Q: The target is an RIIa domain-containing protein from Rhodosorus marinus, with this sequence: MEEASAEEDLISEVEAVLRELTKECLRTQPKDMPGFCRSFLAPGSSGSEPDPVRPGLKQRPDDWLEFSTELEQTLKDLTKACLLEKPRDVRNFCYSYFQRRIGNK

The starting binder is a nanobody: QVQLQESGGGLVQPGGSLRLSCAASGSTISTYYVGWYRQPPGKQREWVATITIGGFTFYADSVKGRFAISRDNAKNTVYLQMNDLKPEDTAVYYCNAFDGYDDSWGQGTQVTVSS

In silico complex, binder last:
């Protein structure tokens, strides 16, 4: 009973983070996706700094394919990590996830 | 170049269900991010749901748990299953397809939830 409720809370929190990342990535279409996602999720900054509100420049079709492929892979990998680790604070976990990926590149 | 045609709207009682269809032509829908939007009477168009190319789905809080977006690439169609409909769901529903540089919109389908 408590375990099922905790699992539902985890899934809901993961969905919320993925939703905001997807929305902002589609809007801005960043070239450095891990760096962008880290900045978007950074603690303290989310309470005051909005993401860039500029219209994204239209991209050529091959740039779109590369971007959309990276976004889908990022969402898949992040979801897998969250469901395996079951963090208590999903947003902070996702921030650390991208911080480690920037460091390992 | 994708052309979108919504269908499946109508009049339904509160608590009822409808399934909207967004049929695509001119291009395959499989390479698009597809969303449903709605415009209630006298209000601005608002986002409802999105399905990504890879099949992730996202919903506005007001419809979460009641609506389900799905994709059938073989039929080149995206669906919005709407359950437990409420009067506040009354709106013209629009399908949108986005490929990174162009938005394509359908003409809309009316959904009216009324006792």
């Amino acid at each position: 009973m408590e375990e099922a409720s905790a699992e539902e809370d985890l899934i809901s929190e993961v969905e919320a983070v993925l939703r905001e990342l997807t929305k902002e990535c589609l809007r801005t279409q960043p070239k450095d996706m891990p760096g962008f996602c880290r900045s978007f999720l950074a603690p303290g900054s989310s309470g005051s700094e909005p993401d860039p509100v500029r219209p994204g420049l239209k991209q050529r079709p091959d740039d779109w394919l590369e971007f959309s492929t990276e976004l889908e892979q990022t969402l898949k990998d992040l979801t897998k990590a969250c469901l395996l680790e079951k963090p208590r604070d999903v947003r902070n976990f996702c921030y650390s996830y991208f911080q480690r990926r920037i460091g390992n590149k | 170049q994708v052309q979108l045609q919504e269908s499946g709207g109508g009049l339904v009682q509160p608590g009822g269900s409808l399934r909207l269809s967004c049929a695509a032509s001119g291009s395959t829908i499989s390479t698009y991010y597809v969303g449903w939007y709605r415009q209630p009477p006298g209000k601005q168009r608002e986002w409802v749901a999105t399905i990504t190319i890879g099949g992730f789905t996202f919903y506005a809080d007001s419809v979460k748990g009641r609506f389900a977006i799905s994709r059938d690439n073989a039929k080149n169609t995206v669906y919005l299953q709407m359950n437990d409909l409420k009067p506040e769901d009354t709106a013209v529903y629009y399908c949108n397809a986005f490929d990174g540089y162009d938005d394509s919109w359908g003409q809309g389908t009316q959904v009216t939830v009324s006792s």

Where does it sit?

A: It lies across target helices bearing Leu18, Arg19, Leu26, Trp64 and Glu72, and reaches the loop around Gln59. Numbering is sequential along each chain, with no antibody scheme. All structures and binding outcomes here are computed predictions, not measurements.

Q: The binder's Tyr33, in CDR1, rests against target Leu26 and Trp64 and hydrogen-bonds to Glu72. What does Tyr33Phe do to binding?

A: Predicted binding becomes much weaker, with no reliable pose. Phenylalanine keeps the ring and lacks only the hydroxyl, which suggests that this group's hydrogen bonding matters.

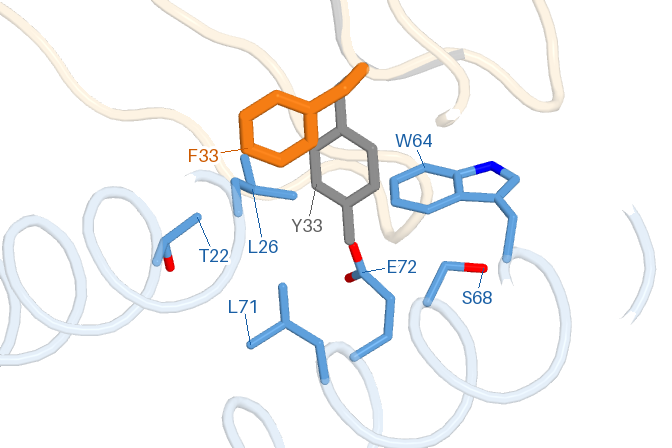
Tyr33Phe laid onto the parent's pose, with the old side chain gray, the new one orange, and target residues including Leu26, Trp64 and Glu72 blue. These views use one predicted model apiece and draw its polar contacts as dashes; the discussion ignores those that don't recur across predictions.

Q: Is Tyr33His, replacing that same tyrosine, likely to hurt the interaction?

A: Yes, it likely hurts badly, and the binder cannot be placed with confidence. Histidine can hydrogen-bond, but it probably lacks tyrosine's reach and packing surface.

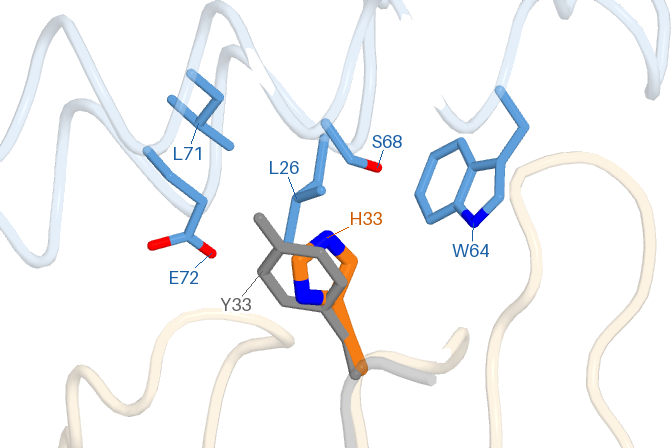
Tyr33His beside target Leu26, Trp64 and Glu72.

Q: The binder's Phe56, in CDR2, lies against target Leu18, Leu75 and Lys76. Would Tyr33Val + Phe56Tyr bind any differently from the parent sequence?

A: Yes, far more weakly in the prediction, with no dependable pose. Losing Tyr33 could be enough to explain it, so the effect of Phe56Tyr remains unknown.

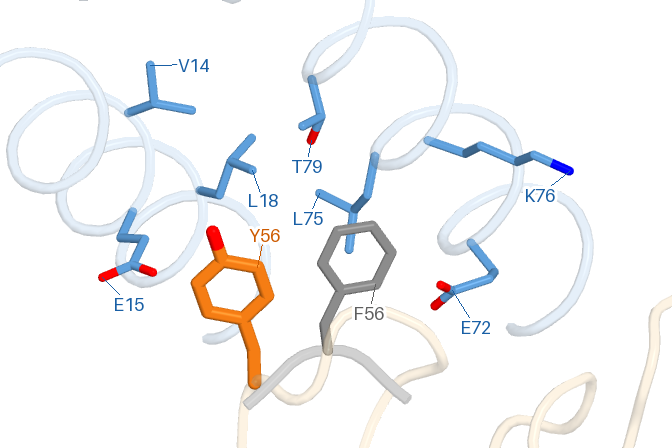
Phe56Tyr among target Leu18, Leu75 and Lys76.

Q: The binder's Thr52, in CDR2, hydrogen-bonds to target Glu72, and the backbone of its Asp99, in CDR3, bonds to target Trp64. What follows from Thr52Ile + Asp99Tyr?

A: Computed binding falls sharply, and the pose is uncertain. Removing a hydroxyl beside Glu72 or adding bulk near Trp64 could each be responsible.

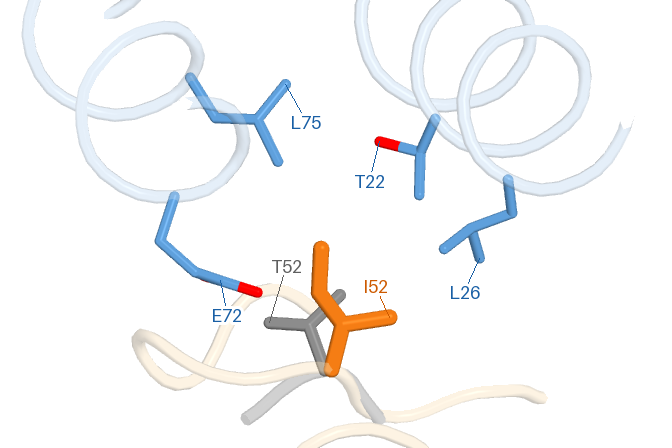
Thr52Ile laid onto the parent's pose, near target Thr22, Glu72 and Leu75.

Q: Is Phe56His likely to hurt, given the phenylalanine's contacts with target Leu18, Leu75 and Lys76?

A: Yes, a large loss is predicted, and no clear pose emerges. A smaller, more polar ring presumably makes a poor partner for the leucines and the lysine's hydrocarbon stem.

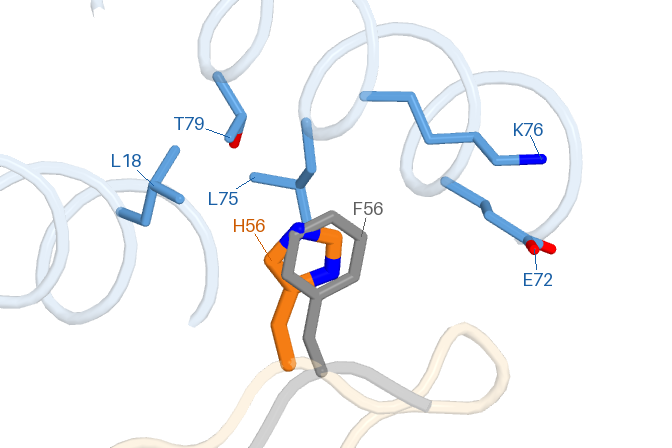
Phe56His with target Leu18, Leu75 and Lys76.

Q: The binder's Thr31, in CDR1, grazes target Trp64, while its Tyr59, in CDR2, makes a backbone hydrogen bond to target Arg19. Would Thr31Val + Tyr59Asp bind any differently?

A: Yes, it is predicted to bind more strongly, and it becomes the parent sequence. Val31 nestles against target Arg60 and Leu65, and its backbone bonds to Trp64. Asp59 only brushes target Glu15 and Arg19, while the binder's Asp99 gains a salt bridge to Arg60. Valine's nonpolar packing is a plausible cause, but this round cannot separate the mutations.

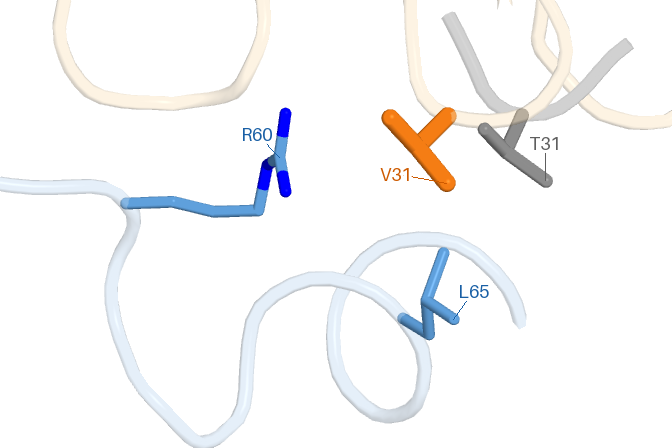
Thr31Val beside target Arg60 and Leu65.

Q: The binder's Phe56 now contacts target Leu75 and Lys76, and its CDR2 neighbor Phe58 covers target Leu18, Arg19 and Thr22. What is the consequence of Phe56Gly + Phe58Tyr?

A: Modelled binding becomes much weaker, without a trustworthy pose. Glycine probably leaves a hydrophobic patch uncovered, though the added hydroxyl at 58 may also contribute.

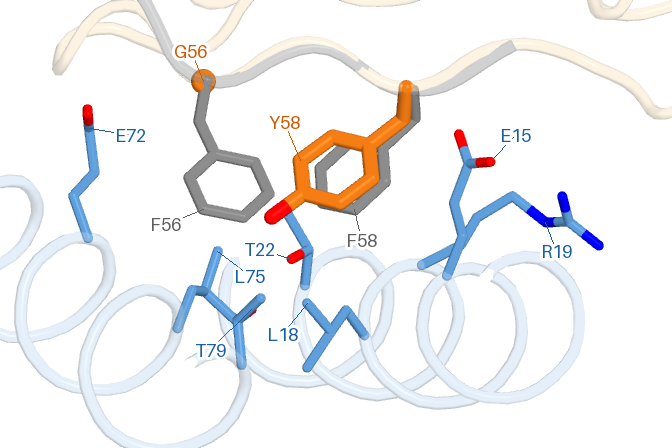
Phe56Gly + Phe58Tyr laid onto the parent's pose, with target Leu18, Arg19, Thr22 and Leu75.

Q: The binder's Ser27, in CDR1, just reaches target Arg60, and its Gly54, in CDR2, bonds through the backbone to target Glu72. Is Ser27Arg + Gly54Tyr likely to hurt?

A: Yes, it likely hurts severely, leaving the placement unresolved. Arginine might repel Arg60, or tyrosine might crowd the turn beside Glu72; neither effect is isolated.

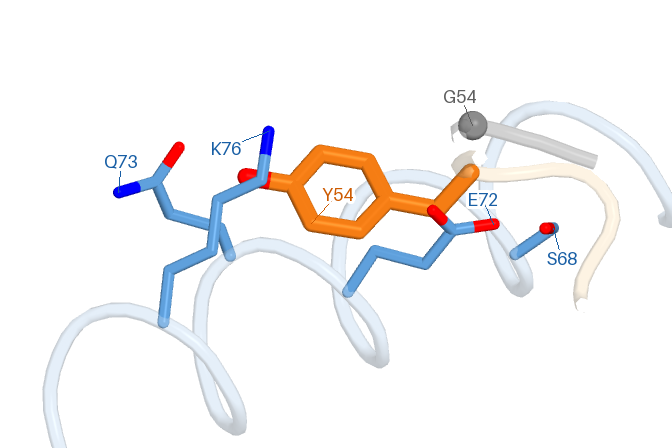
Gly54Tyr laid onto the parent's pose, near target Ser68, Glu72, Gln73 and Lys76.

Q: The binder's Ile53, in CDR2, leans on target Trp64 and makes a backbone hydrogen bond to Glu72. Would Ile53Val change how well it binds?

A: Yes, predicted binding is stronger, and the mutation is carried forward. Val53 only skims target Trp64, Leu65, Ser68 and Glu72. Elsewhere, the binder's Tyr33 gains packing with Leu71 but loses its bond to Glu72, its Asp61 bonds to Ser12, and its Phe98 meets Leu26. The shorter side chain may let the whole binder settle differently.

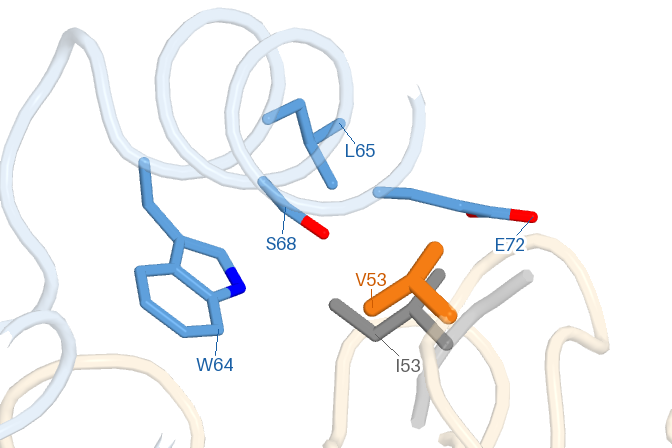
Ile53Val with target Trp64, Leu65, Ser68 and Glu72.

Q: The binder's Phe98, in CDR3, now touches target Leu26 and Trp64. What effect does Phe98Gln have?

A: Computed binding becomes stronger, making this the parent sequence. Gln98 keeps only the Leu26 contact, and the binder's Asp99 now lies against Trp64. Framework residues Asp61 and Lys64 gain packing with target Ser12, while Tyr33 loses a hydrogen bond to target Ser68. Removing the rigid ring perhaps lets other residues fit more closely.

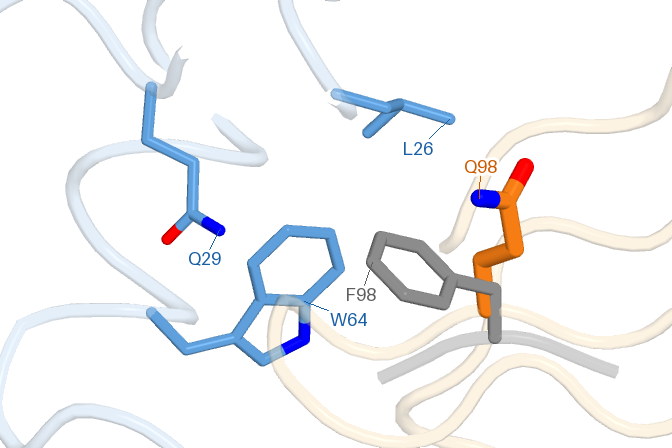
Phe98Gln near target Leu26, Gln29 and Trp64.

Q: The binder's Val31 sits against target Arg60 and Leu65, with a backbone bond to Trp64. Is the reversal Val31Thr likely to hurt?

A: Yes, the predicted loss is large, with no convincing pose. These side chains are similar in shape, so the spot appears to prefer a methyl to a hydroxyl. That supports a role for valine in the earlier paired gain.

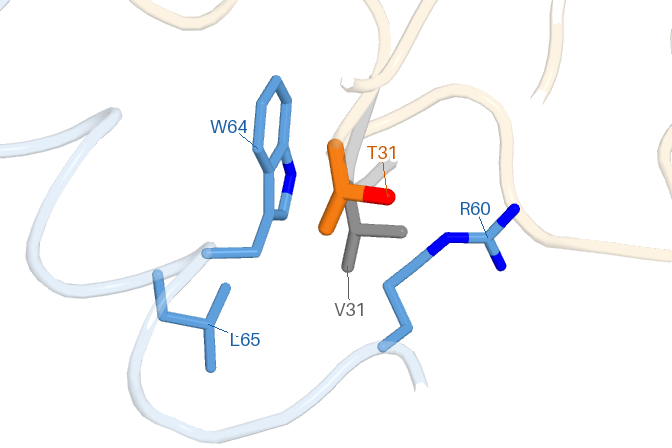
Val31Thr beside target Arg60, Trp64 and Leu65.

Q: The binder's Asp99 contacts target Trp64 and forms a salt bridge with Arg60. Would Asp99Ser bind differently from the parent sequence?

A: Yes, it is expected to bind far more weakly, and its pose is unreliable. Serine is short and neutral, so losing the charge pair is the likely reason.

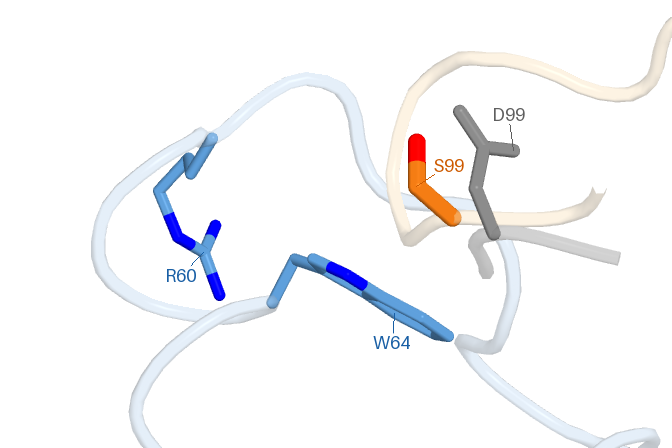
Asp99Ser with target Arg60 and Trp64.

Q: The binder's Thr52 both touches and hydrogen-bonds to target Glu72. What does Thr52Val do?

A: Predicted binding drops steeply, and no firm placement is found. Valine preserves the shape but cannot donate a side-chain hydrogen bond to the carboxylate. The hydroxyl therefore seems important, which also fits the round containing Thr52Ile.

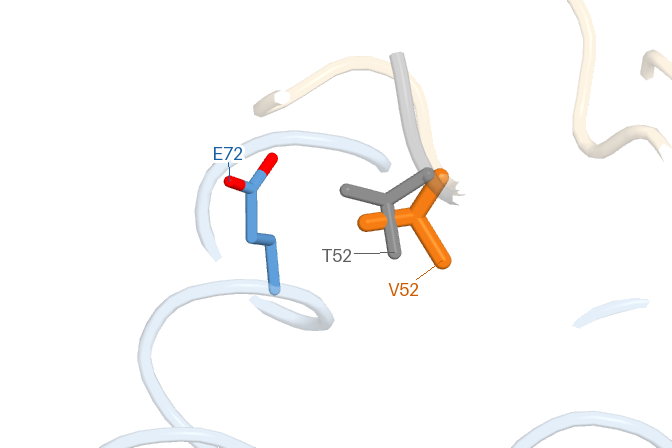
Thr52Val laid onto the parent's pose, beside target Glu72.

Q: The binder's Gly100, in CDR3, bonds through its backbone to target Gln29. Is Gly100Gln likely to harm the interaction?

A: Yes, it likely does considerable harm. Gln100 keeps that bond and adds contact with Trp64, but the binder's Val31, Asp99 and Tyr101 lose their packing with target Leu65, Arg60 and Gln59, respectively. Making room for a side chain may displace the surrounding loops.

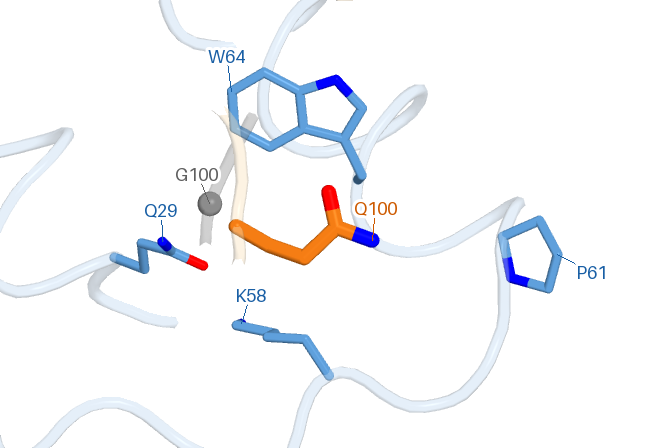
Gly100Gln among target Gln29, Lys58, Pro61 and Trp64.

Q: The binder's Asp59 now makes a backbone hydrogen bond to target Glu15, with their negative charges close together. Would Asp59Arg bind any differently?

A: Yes, much more weakly in the model. The backbone of Arg59 bonds to target Arg19 instead. The binder's Tyr33 trades its Ser68 packing and bond to that residue's backbone for a bond to Glu72, and its Val31 leaves Leu65. New contacts from binder Lys64 to Ser12 and binder Tyr101 to Arg60 apparently do not compensate. A long, positive side chain near Arg19 may shift the interface.

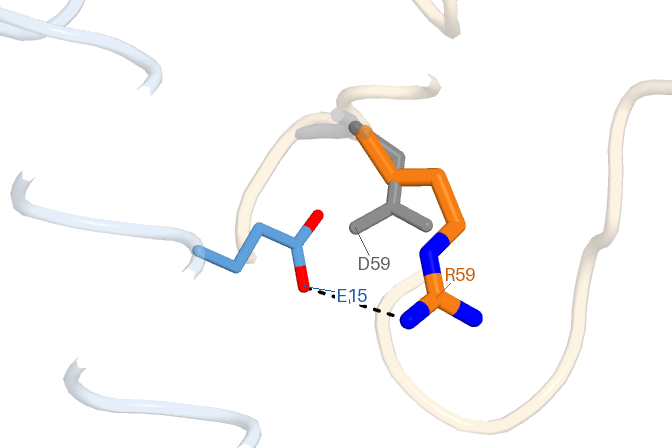
Asp59Arg near target Glu15, with the parent laid onto the new pose.

Q: The binder's Tyr101, in CDR3, lies along target Leu57, Lys58 and Gln59. What consequence does Tyr101Ala have?

A: Essentially none is predicted, and the parent sequence keeps tyrosine. Alanine still touches Leu57 and Gln59, suggesting that the ring adds little at this loop.

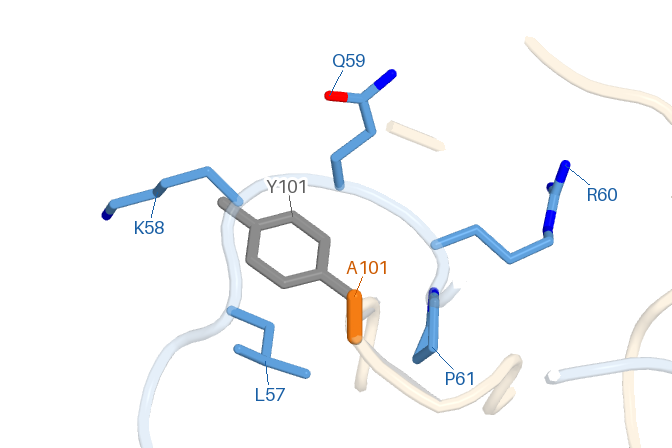
Tyr101Ala along the target loop from Leu57 to Pro61.

Q: The binder's Tyr32, in CDR1, makes only glancing contact with target Arg60. Is Tyr32Gln likely to hurt?

A: Yes, predicted binding is far weaker, with no credible pose. So slight a contact does not explain this; the ring might help hold CDR1 in shape.

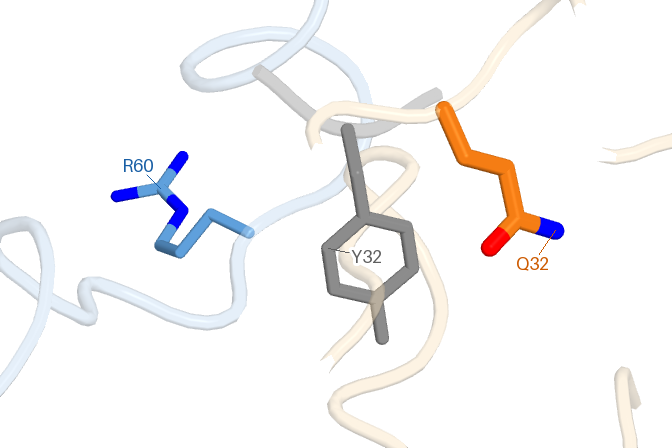
Tyr32Gln beside target Arg60.

Q: Which design comes out best overall?

A: The one carrying Thr31Val + Ile53Val + Tyr59Asp + Phe98Gln, which is predicted to bind far better than the start: QVQLQESGGGLVQPGGSLRLSCAASGSTISVYYVGWYRQPPGKQREWVATITVGGFTFDADSVKGRFAISRDNAKNTVYLQMNDLKPEDTAVYYCNAQDGYDDSWGQGTQVTVSS

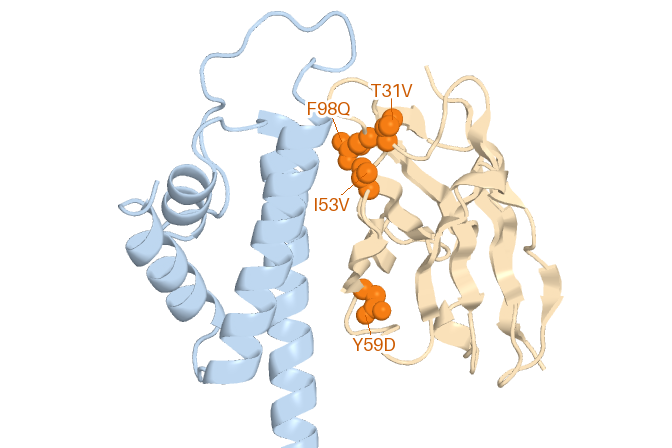
The whole final complex, with the target pale blue, the binder pale orange, and side chains that differ from the start as orange spheres.

Q: What does this target want from a binder?

A: In CDR1, the predictions favor nonpolar Val31 against target Arg60 and Leu65, a retained Tyr32, and Tyr33, whose ring meets target Leu26, Trp64 and Leu71 while it hydrogen-bonds to the Ser68 backbone.

In CDR2, they favor the Thr52 hydroxyl and Gly54 backbone facing target Glu72, the smaller valine at 53, and phenylalanines at 56 and 58 over target Leu18 and Leu75. The evidence for positions 54 and 58 comes only from contacts and paired mutations.

In CDR3, they favor glutamine over phenylalanine at 98, a negative charge at 99 to pair with target Arg60, and glycine at 100, while 101 tolerates alanine. The framework adds contacts that no round probes, including Trp47 on target Arg19 and a salt bridge from Lys64 to target Glu15.

The predictions argue against removing the binder's hydroxyls at 33 or 52, making 31 or 56 more polar, adding bulk at 100, or placing arginine at 59, even with the target's Glu15 nearby.